A minibinder against a PEP-CTERM protein from Thalassoglobus neptunius

A tryptophan on a loop, with several aromatic side chains for company, marked the binding site on the PEP-CTERM protein-sorting domain-containing protein of Thalassoglobus neptunius. The structures and outcomes described here were computed, and none was tested by experiment.

Target sequence: MVIAENALSIVSFGAAVFDTVDRAQSFTATQSGKLTTIELQLWRNPTGNPSDDLSVSLTTLNGAGLPDLTGVLASRTVGALDIPTDGFSTNFTSVDFSSSMIDLIAGEMYAIVLTSNTGSTPDWYLWSTSELNPYADGVSFFGIGVLSPIPGQDSGFRVNAASVVPEPASAFLMLTGVCGVGLLRRRSRTR

Starting binder: EKIELSEEDIKELKKEFEEFLKLFPKKKKFKKLSLEEIVEVVKNVDEPYEYDENLIITADYDPDKNTFIVIFYELSGPSHGVYAFRFKRKKR

Modelled complex:
């Protein structure tokens, strides 16, 4: 299930990620679930030869509302050859986080952080970004050593998770069983 | 190689460039570019035009889609990245 997304249909620009530019996009989980994939609208220059892979990290936010880089929840790499060269791409590159065992909590904020040690144009990575359809439940960030919020733009992403919602039939039977044995008050099934 | 642009091509280019500028009302450098500068960039596909040290503009042509792309490289600050607009070539 999709728990947060900013799926761009029109890309304003490609926001660069390279050795002196880190980027992040925070989001709010709309439902609780076990993280499966983070999808990103990414591309790179077809004439480029990146010297490093793209790093994709998931973090919490710190007390200042910034990505908490001291407590990365999980990190993955994406090889340059797996990132499309179609400019201003709206296609998603999927990054598999299912082995991370991360539980996302409804209403909580997280950040996707992109970094790479590759060089500038044409060797950089580009994150499709819009200035027309801002994502209300998150913030875009840019940094050279420190990530700072960027008003008025948000990048393309989709976060997927597996549902952990209890089965309604089981929850219903548990409630009716409690009522049926005279335990009408707030008791859960104990066995 | 130089590409010939018809009057209809230049009309379409102007239209798409003006729509592109509306997306970036705070980018004053983009607004200082003349249509003549952009026409010259499109005529000289794959020859970068350096407006200044932090703004480079180039064009490419996709013959399969009969479409030009005009690409802006911003090389400083939080706006580091690639901007573009597209227009279809008119056959004359």
């Amino acid at each position: 299930m999709v728990i947060a997304e900013n799926a761009l249909s029109i890309v304003s620009f490609g926001a660069a990620v390279f050795d002196t530019v880190d980027r992040a996009q925070s989001f709010t989980a709309t439902q609780s679930g076990k993280l499966t994939t983070i999808e990103l609208q990414l591309w790179r220059n077809p004439t480029g030869n990146p010297s490093d892979d793209l790093s994709v990290s998931l973090t919490t936010l710190n007390g200042a509302g910034l990505p908490d880089l001291t407590g990365v929840l999980a990190s993955r790499t994406v090889g340059a050859l797996d990132i499309p060269t179609d400019g201003f791409s709206t296609n998603f590159t999927s990054v598999d986080f299912s082995s991370s065992m991360i539980d996302l909590i409804a209403g909580e904020m997280y950040a996707i952080v992109l970094t790479s040690n590759t060089g500038s144009t044409p060797d950089w990575y580009l994150w499709s970004t819009s200035e027309l359809n801002p994502y209300a439940d998150g913030v875009s960030f840019f940094g050279i050593g420190v990530l700072s919020p960027i008003p008025g733009q948000d990048s393309g992403f989709r976060v997927n998770a597996a549902s952990v919602v209890p089965e309604p039939a089981s929850a219903f039977l548990m409630l009716t069983g409690v009522c049926g044995v005279g335990l009408l008050r707030r008791r859960s099934r104990t066995r | 190689e130089k590409i010939e642009l018809s009057e209809e091509d230049i009309k379409e280019l102007k239209k798409e460039f003006e729509e592109f500028l509306k997306l970036f009302p705070k980018k004053k450098k983009f607004k200082k570019l003349s249509l003549e500068e952009i026409v010259e960039v499109v005529k000289n596909v794959d020859e970068p035009y350096e407006y200044d040290e932090n703004l480079i503009i180039t064009a490419d042509y996709d013959p399969d889609k009969n479409t030009f792309i005009v690409i802006f490289y911003e090389l400083s600050g939080p706006s580091h990245g690639v901007y573009a607009f597209r227009f279809k070539r008119k056959k004359r």

That tryptophan was the target's Trp124. The binder's fourth strand and the preceding loop ran alongside it, pairing backbones with the target at Gly14 and Ala16. Each candidate mutated the binder and was compared with the baseline, the best design up to that point.

The first candidate combined Ile69→Val, Val82→Phe and Ala84→Met. All three original residues packed against the target's Phe88, and Val82 also contacted Trp43, Trp124 and Leu126 while pairing with Gly14. The candidate underperformed in silico, and no reliable binding arrangement emerged. The two larger side chains may have crowded the strand, though no mutation was isolated.

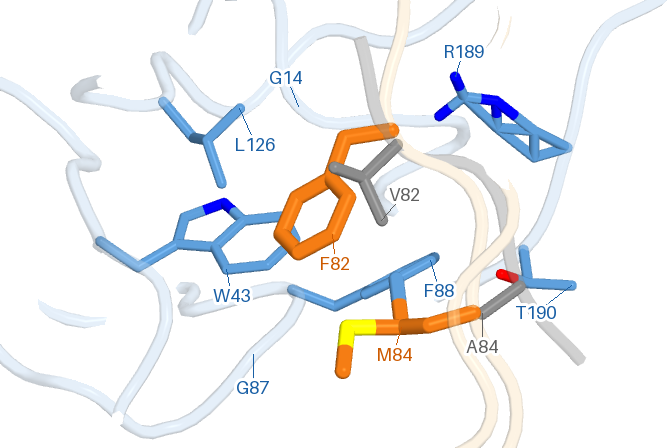
Val82→Phe and Ala84→Met near the target's Trp43, Phe88 and Leu126, with old side chains gray, new ones orange and target residues blue. Throughout, dashed lines are the polar contacts of just the one model drawn; the text counts only contacts that most of the models share.

Pro78→Trp replaced a loop residue that lay against the target's Phe142 and hydrogen-bonded through its backbone to Arg23. Predicted performance was about level with the baseline. Tryptophan kept the Phe142 contact without the hydrogen bond, suggesting tolerance for a larger hydrophobic ring.

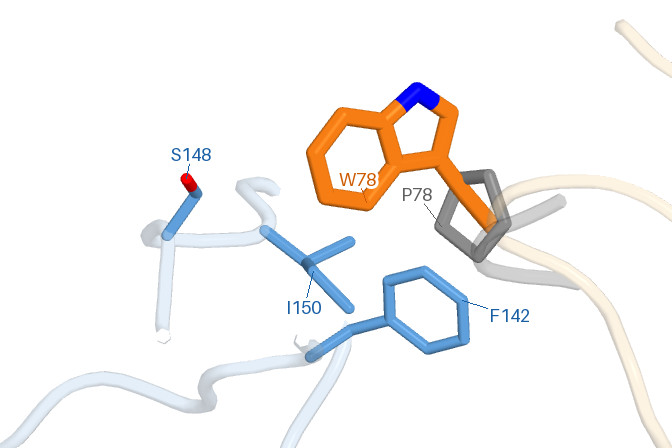
Pro78→Trp beside the target's Phe142 and Ile150.

Leu75→Ala shortened a loop side chain resting on the target's Trp124. This candidate underperformed, and its placement on the target became uncertain. Leucine may have covered the indole ring or supported its own loop in a way that a methyl group could not.

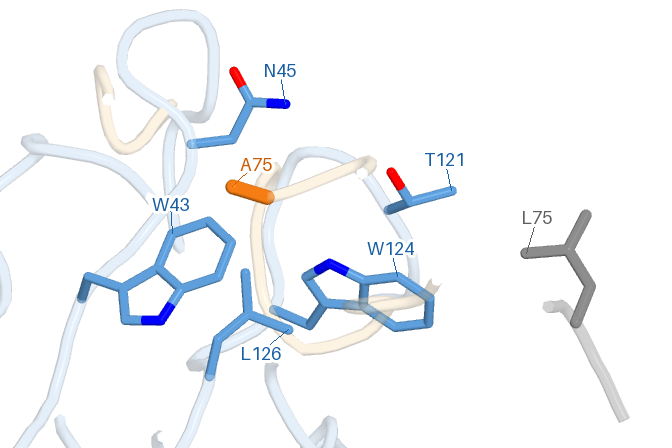
Leu75→Ala, laid onto the earlier design's pose, near the target's Trp43 and Trp124.

Phe24→His and Lys27→Arg came together in the loop after the first helix. Phe24 packed against the target's Ser12 and Glu131, while Lys27 had no persistent partner. The pair outperformed the baseline by a wide margin in silico and was carried forward. His24 stayed against Ser12 and hydrogen-bonded to Glu131, Arg27 made no lasting contact, and the binder's Lys26 gained a hydrogen bond to the target's Pro151 backbone. A polar ring plausibly suited the carboxylate better than phenylalanine had, although neither mutation was tried alone.

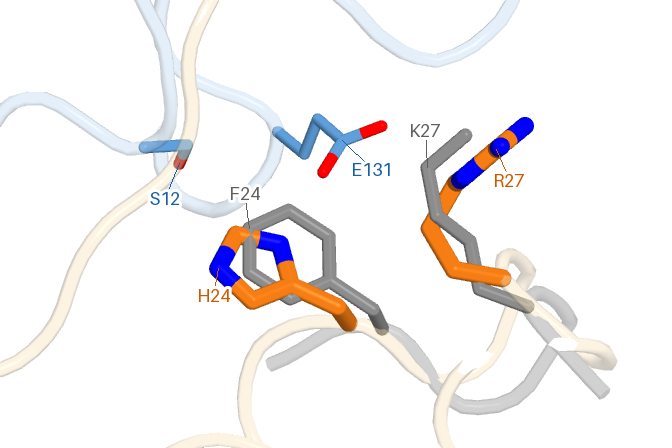
Phe24→His and Lys27→Arg with the target's Ser12 and Glu131.

Ala84→Ile enlarged a fourth-strand residue facing the target's Phe88. The result underperformed. Isoleucine touched Gly87 as well as Phe88, so added contact brought no benefit, perhaps because it was too bulky for the space.

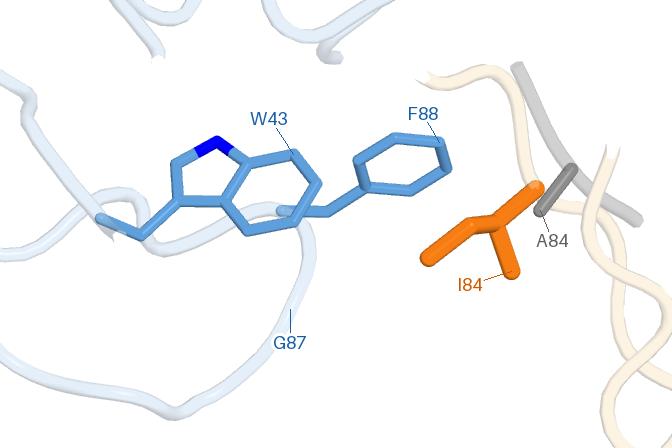
Ala84→Ile beside the target's Gly87 and Phe88.

Tyr73→His altered a third-strand residue that only grazed the target's Asn45, Thr121 and Trp124. It underperformed heavily. Histidine kept just a faint contact with Thr121, and the binder's Lys26 lost its bond to Pro151. Reduced hydrophobic bulk may have mattered, but such slight contacts hardly explained so large a drop.

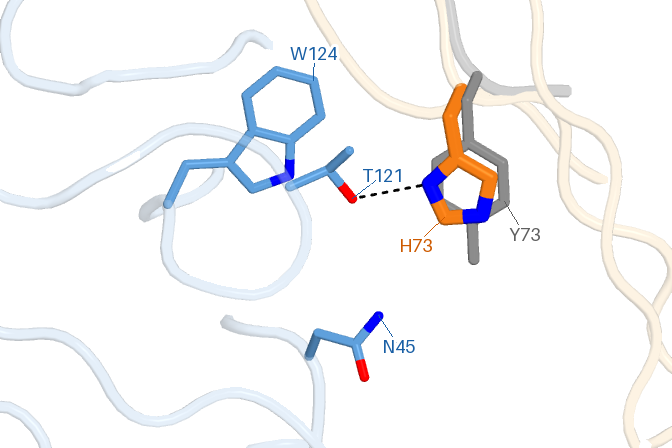
Tyr73→His near the target's Asn45, Thr121 and Trp124.

Arg86→Gln removed a charge from the fourth strand, where arginine brushed the target's Gly87 and Phe88. The candidate roughly matched the baseline, which was retained. Glutamine had no regular partner, and the charge appeared dispensable.

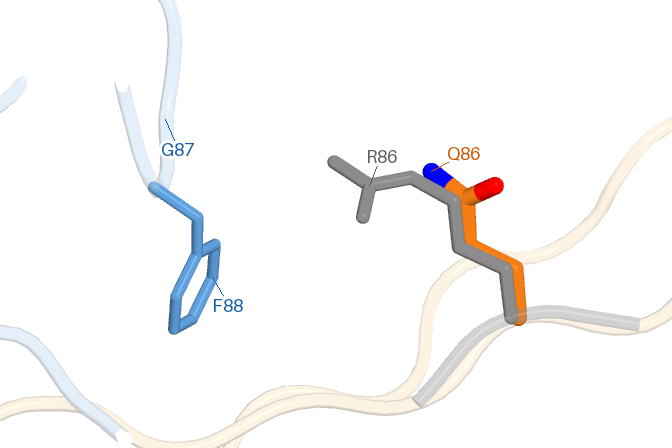
Arg86→Gln near the target's Gly87 and Phe88.

The next candidate carried Tyr73→Lys, Gly81→Val and Ala84→Trp. Tyr73 lay lightly by the target's Trp124, Gly81 skimmed Gly14, Ala16, Trp124 and Leu126, and Ala84 met Phe88. Together the mutations underperformed severely, leaving no dependable model of the complex. Added bulk along the pairing strand was one possible cause, and a charge beside the tryptophan was another.

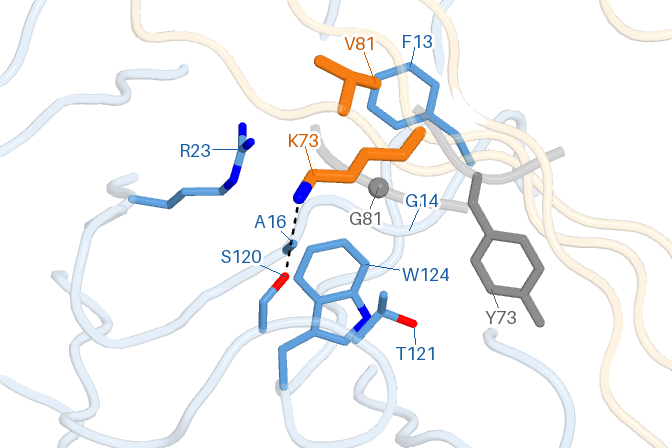
Gly81→Val and Tyr73→Lys near the target's Gly14, Ala16, Thr121 and Trp124.

Leu23→Trp and Gly81→Ile changed a helix residue packed on the target's Leu132 and the same strand glycine. In silico, this pair greatly underperformed. Again the binder could not be placed with confidence. Glycine often allows close approach where a branched side chain would collide, but both candidates that replaced it carried other mutations.

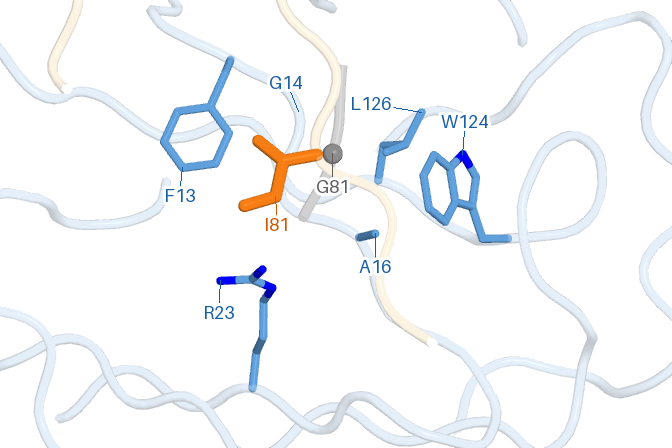
Gly81→Ile, laid onto the earlier design's pose, among the target's Gly14, Ala16, Trp124 and Leu126.

Ser79→Asn lengthened a loop residue in marginal contact with the target's Phe13 and Arg23. It outperformed the baseline and replaced it. Asparagine packed on Phe13 and hydrogen-bonded to Glu131 and Gln153, its amide probably reaching partners too distant for serine. The binder's Lys26 lost its bond to Pro151 and Leu75 its packing on Trp124, so neither contact seemed indispensable.

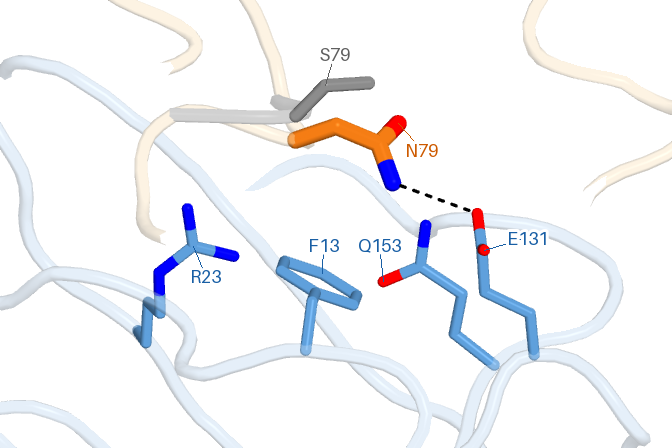
Ser79→Asn with the target's Phe13, Glu131 and Gln153.

His80→Lys was paired with Tyr83→Leu. His80 packed on the target's Phe18 and Trp124 and made backbone hydrogen bonds to Ala16 and Arg23, while Tyr83 lay against Phe13 and Glu131 and hydrogen-bonded to the latter. The candidate underperformed by a large margin. Lysine kept the backbone bonds and the Phe18 contact but traded Trp124 for Val21, and leucine retained only Phe13. The binder's Asn79 also lost its bonds to Glu131 and Gln153, and Pro78 left the target's Ile150. Removing both rings probably unsettled the loop and its polar network.

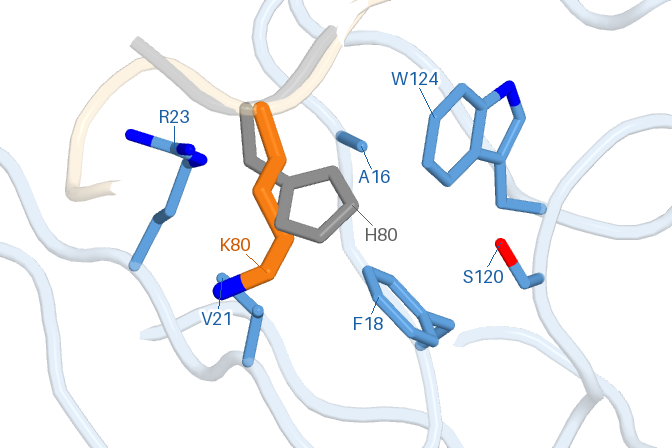
His80→Lys near the target's Phe18, Val21 and Trp124.

Pro78→Asp put a charge where proline touched the target's Phe142 and Ile150 and bonded to Arg23. Substantial underperformance followed. Aspartate kept both hydrophobic neighbours but lost the Arg23 bond, and the binder's Asn79 lost its hold on Phe13, Glu131 and Gln153, although the Lys26 and Leu75 contacts returned. Since tryptophan had also lacked the Arg23 bond without penalty, a carboxylate against a nonpolar patch was the likelier problem.

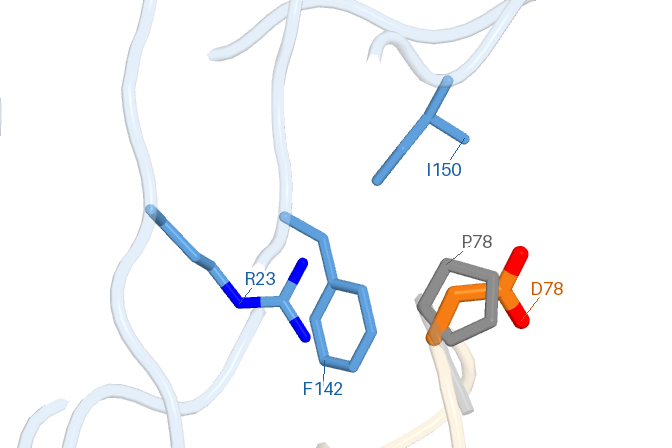
Pro78→Asp beside the target's Arg23, Phe142 and Ile150.

Another candidate joined Tyr73→His, Gly77→Arg and Tyr83→Trp. Tyr73 skirted the target's Thr121 and Trp124, Gly77 lightly touched Arg23 and Phe142, and Tyr83 engaged Phe13 and Glu131. It underperformed badly in silico. Arg77 gained a hydrogen bond to the target's Thr20 backbone, but the binder's Trp83 and Asn79 both lost their bonds to Glu131. That may have compounded the effect of His73, already unfavorable on its own.

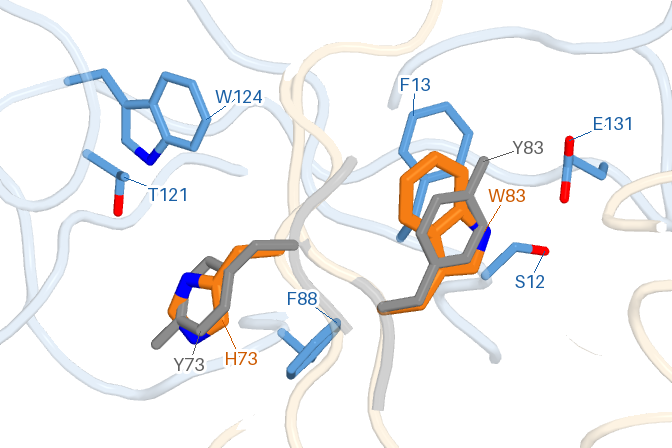
Tyr83→Trp and Tyr73→His with the target's Phe13, Glu131, Thr121 and Trp124.

His80→Phe exchanged the ring that sat against the target's Phe18 and Trp124. This mutation underperformed. Phenylalanine preserved those contacts and the backbone bonds and added Val21, yet the binder's Asn79 lost its bond to Glu131. The candidate with Lys80 had lost it too, suggesting that histidine helped position its neighbour.

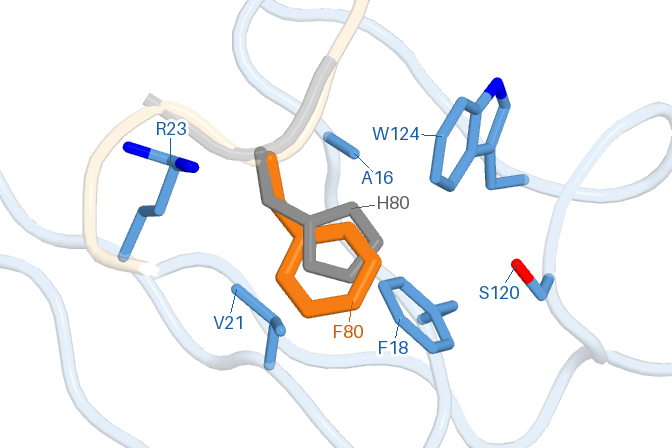
His80→Phe among the target's Phe18, Val21 and Trp124.

Tyr73→Ile, Ala84→Val and Arg86→Gln were introduced together. Tyr73 had only glancing contact with the target's Thr121 and Trp124, Ala84 packed on Phe88, and Arg86 by now had no stable partner. The combination outperformed the baseline and was kept. Ile73 packed on Thr121 and Trp124, Gln86 on Phe88, and Val84 on Phe88 and Ser12, adding a backbone hydrogen bond to the latter. The binder's Phe20 and His24 also gained interactions with Ser12, and Pro25 with Leu132. Meanwhile its Arg27 gave up a salt bridge it had by then formed with Glu131, and Asn79 left Phe13 and Gln153. Closer packing and longer strand pairing probably outweighed these losses, but the credit could not be divided.

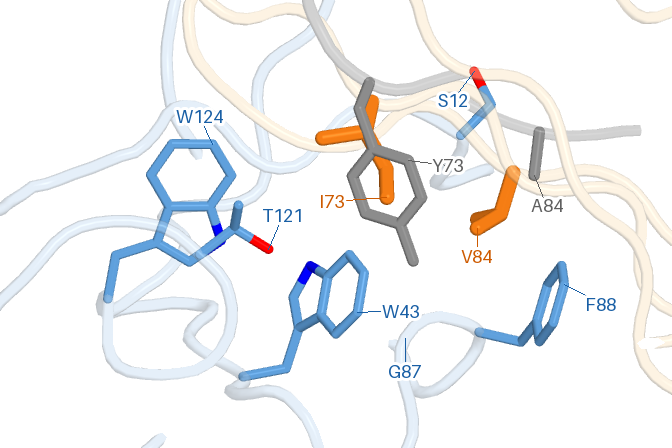
Ala84→Val and Tyr73→Ile with the target's Ser12, Phe88, Thr121 and Trp124.

This candidate was the best overall. With Phe24→His, Lys27→Arg, Tyr73→Ile, Ser79→Asn, Ala84→Val and Arg86→Gln, it far outperformed the starting design in silico, and its interface was predicted with confidence.

Final binder: EKIELSEEDIKELKKEFEEFLKLHPKRKKFKKLSLEEIVEVVKNVDEPYEYDENLIITADYDPDKNTFIVIFIELSGPNHGVYVFQFKRKKR

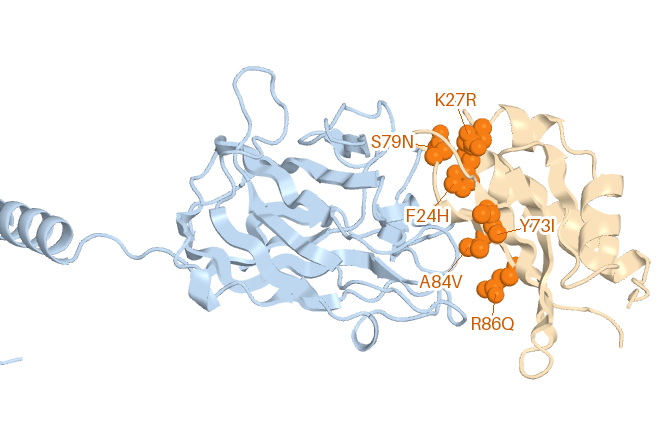
The final complex, with the target pale blue, the binder pale orange and side chains that differ from the start as orange spheres.

The predictions favored a binder whose His80, Val82 and Val84 paired backbones with the target's Ala16, Gly14 and Ser12. Around the target's Trp124 they favored hydrophobic Ile73, Leu75 and Val82 together with the His80 ring, and against Phe88 the modest bulk of Ile69 and Val84. The target's Phe142 accepted proline or tryptophan at binder position 78, while its Glu131 was best served by polar groups from His24 and Asn79, with Tyr83 alongside. The predictions disfavored aspartate at 78, histidine at 73, alanine at 75, phenylalanine at 80 and isoleucine at 84. On the weaker evidence of combined mutations, they also argued against enlarging Gly81 or Val82 and against replacing Tyr83.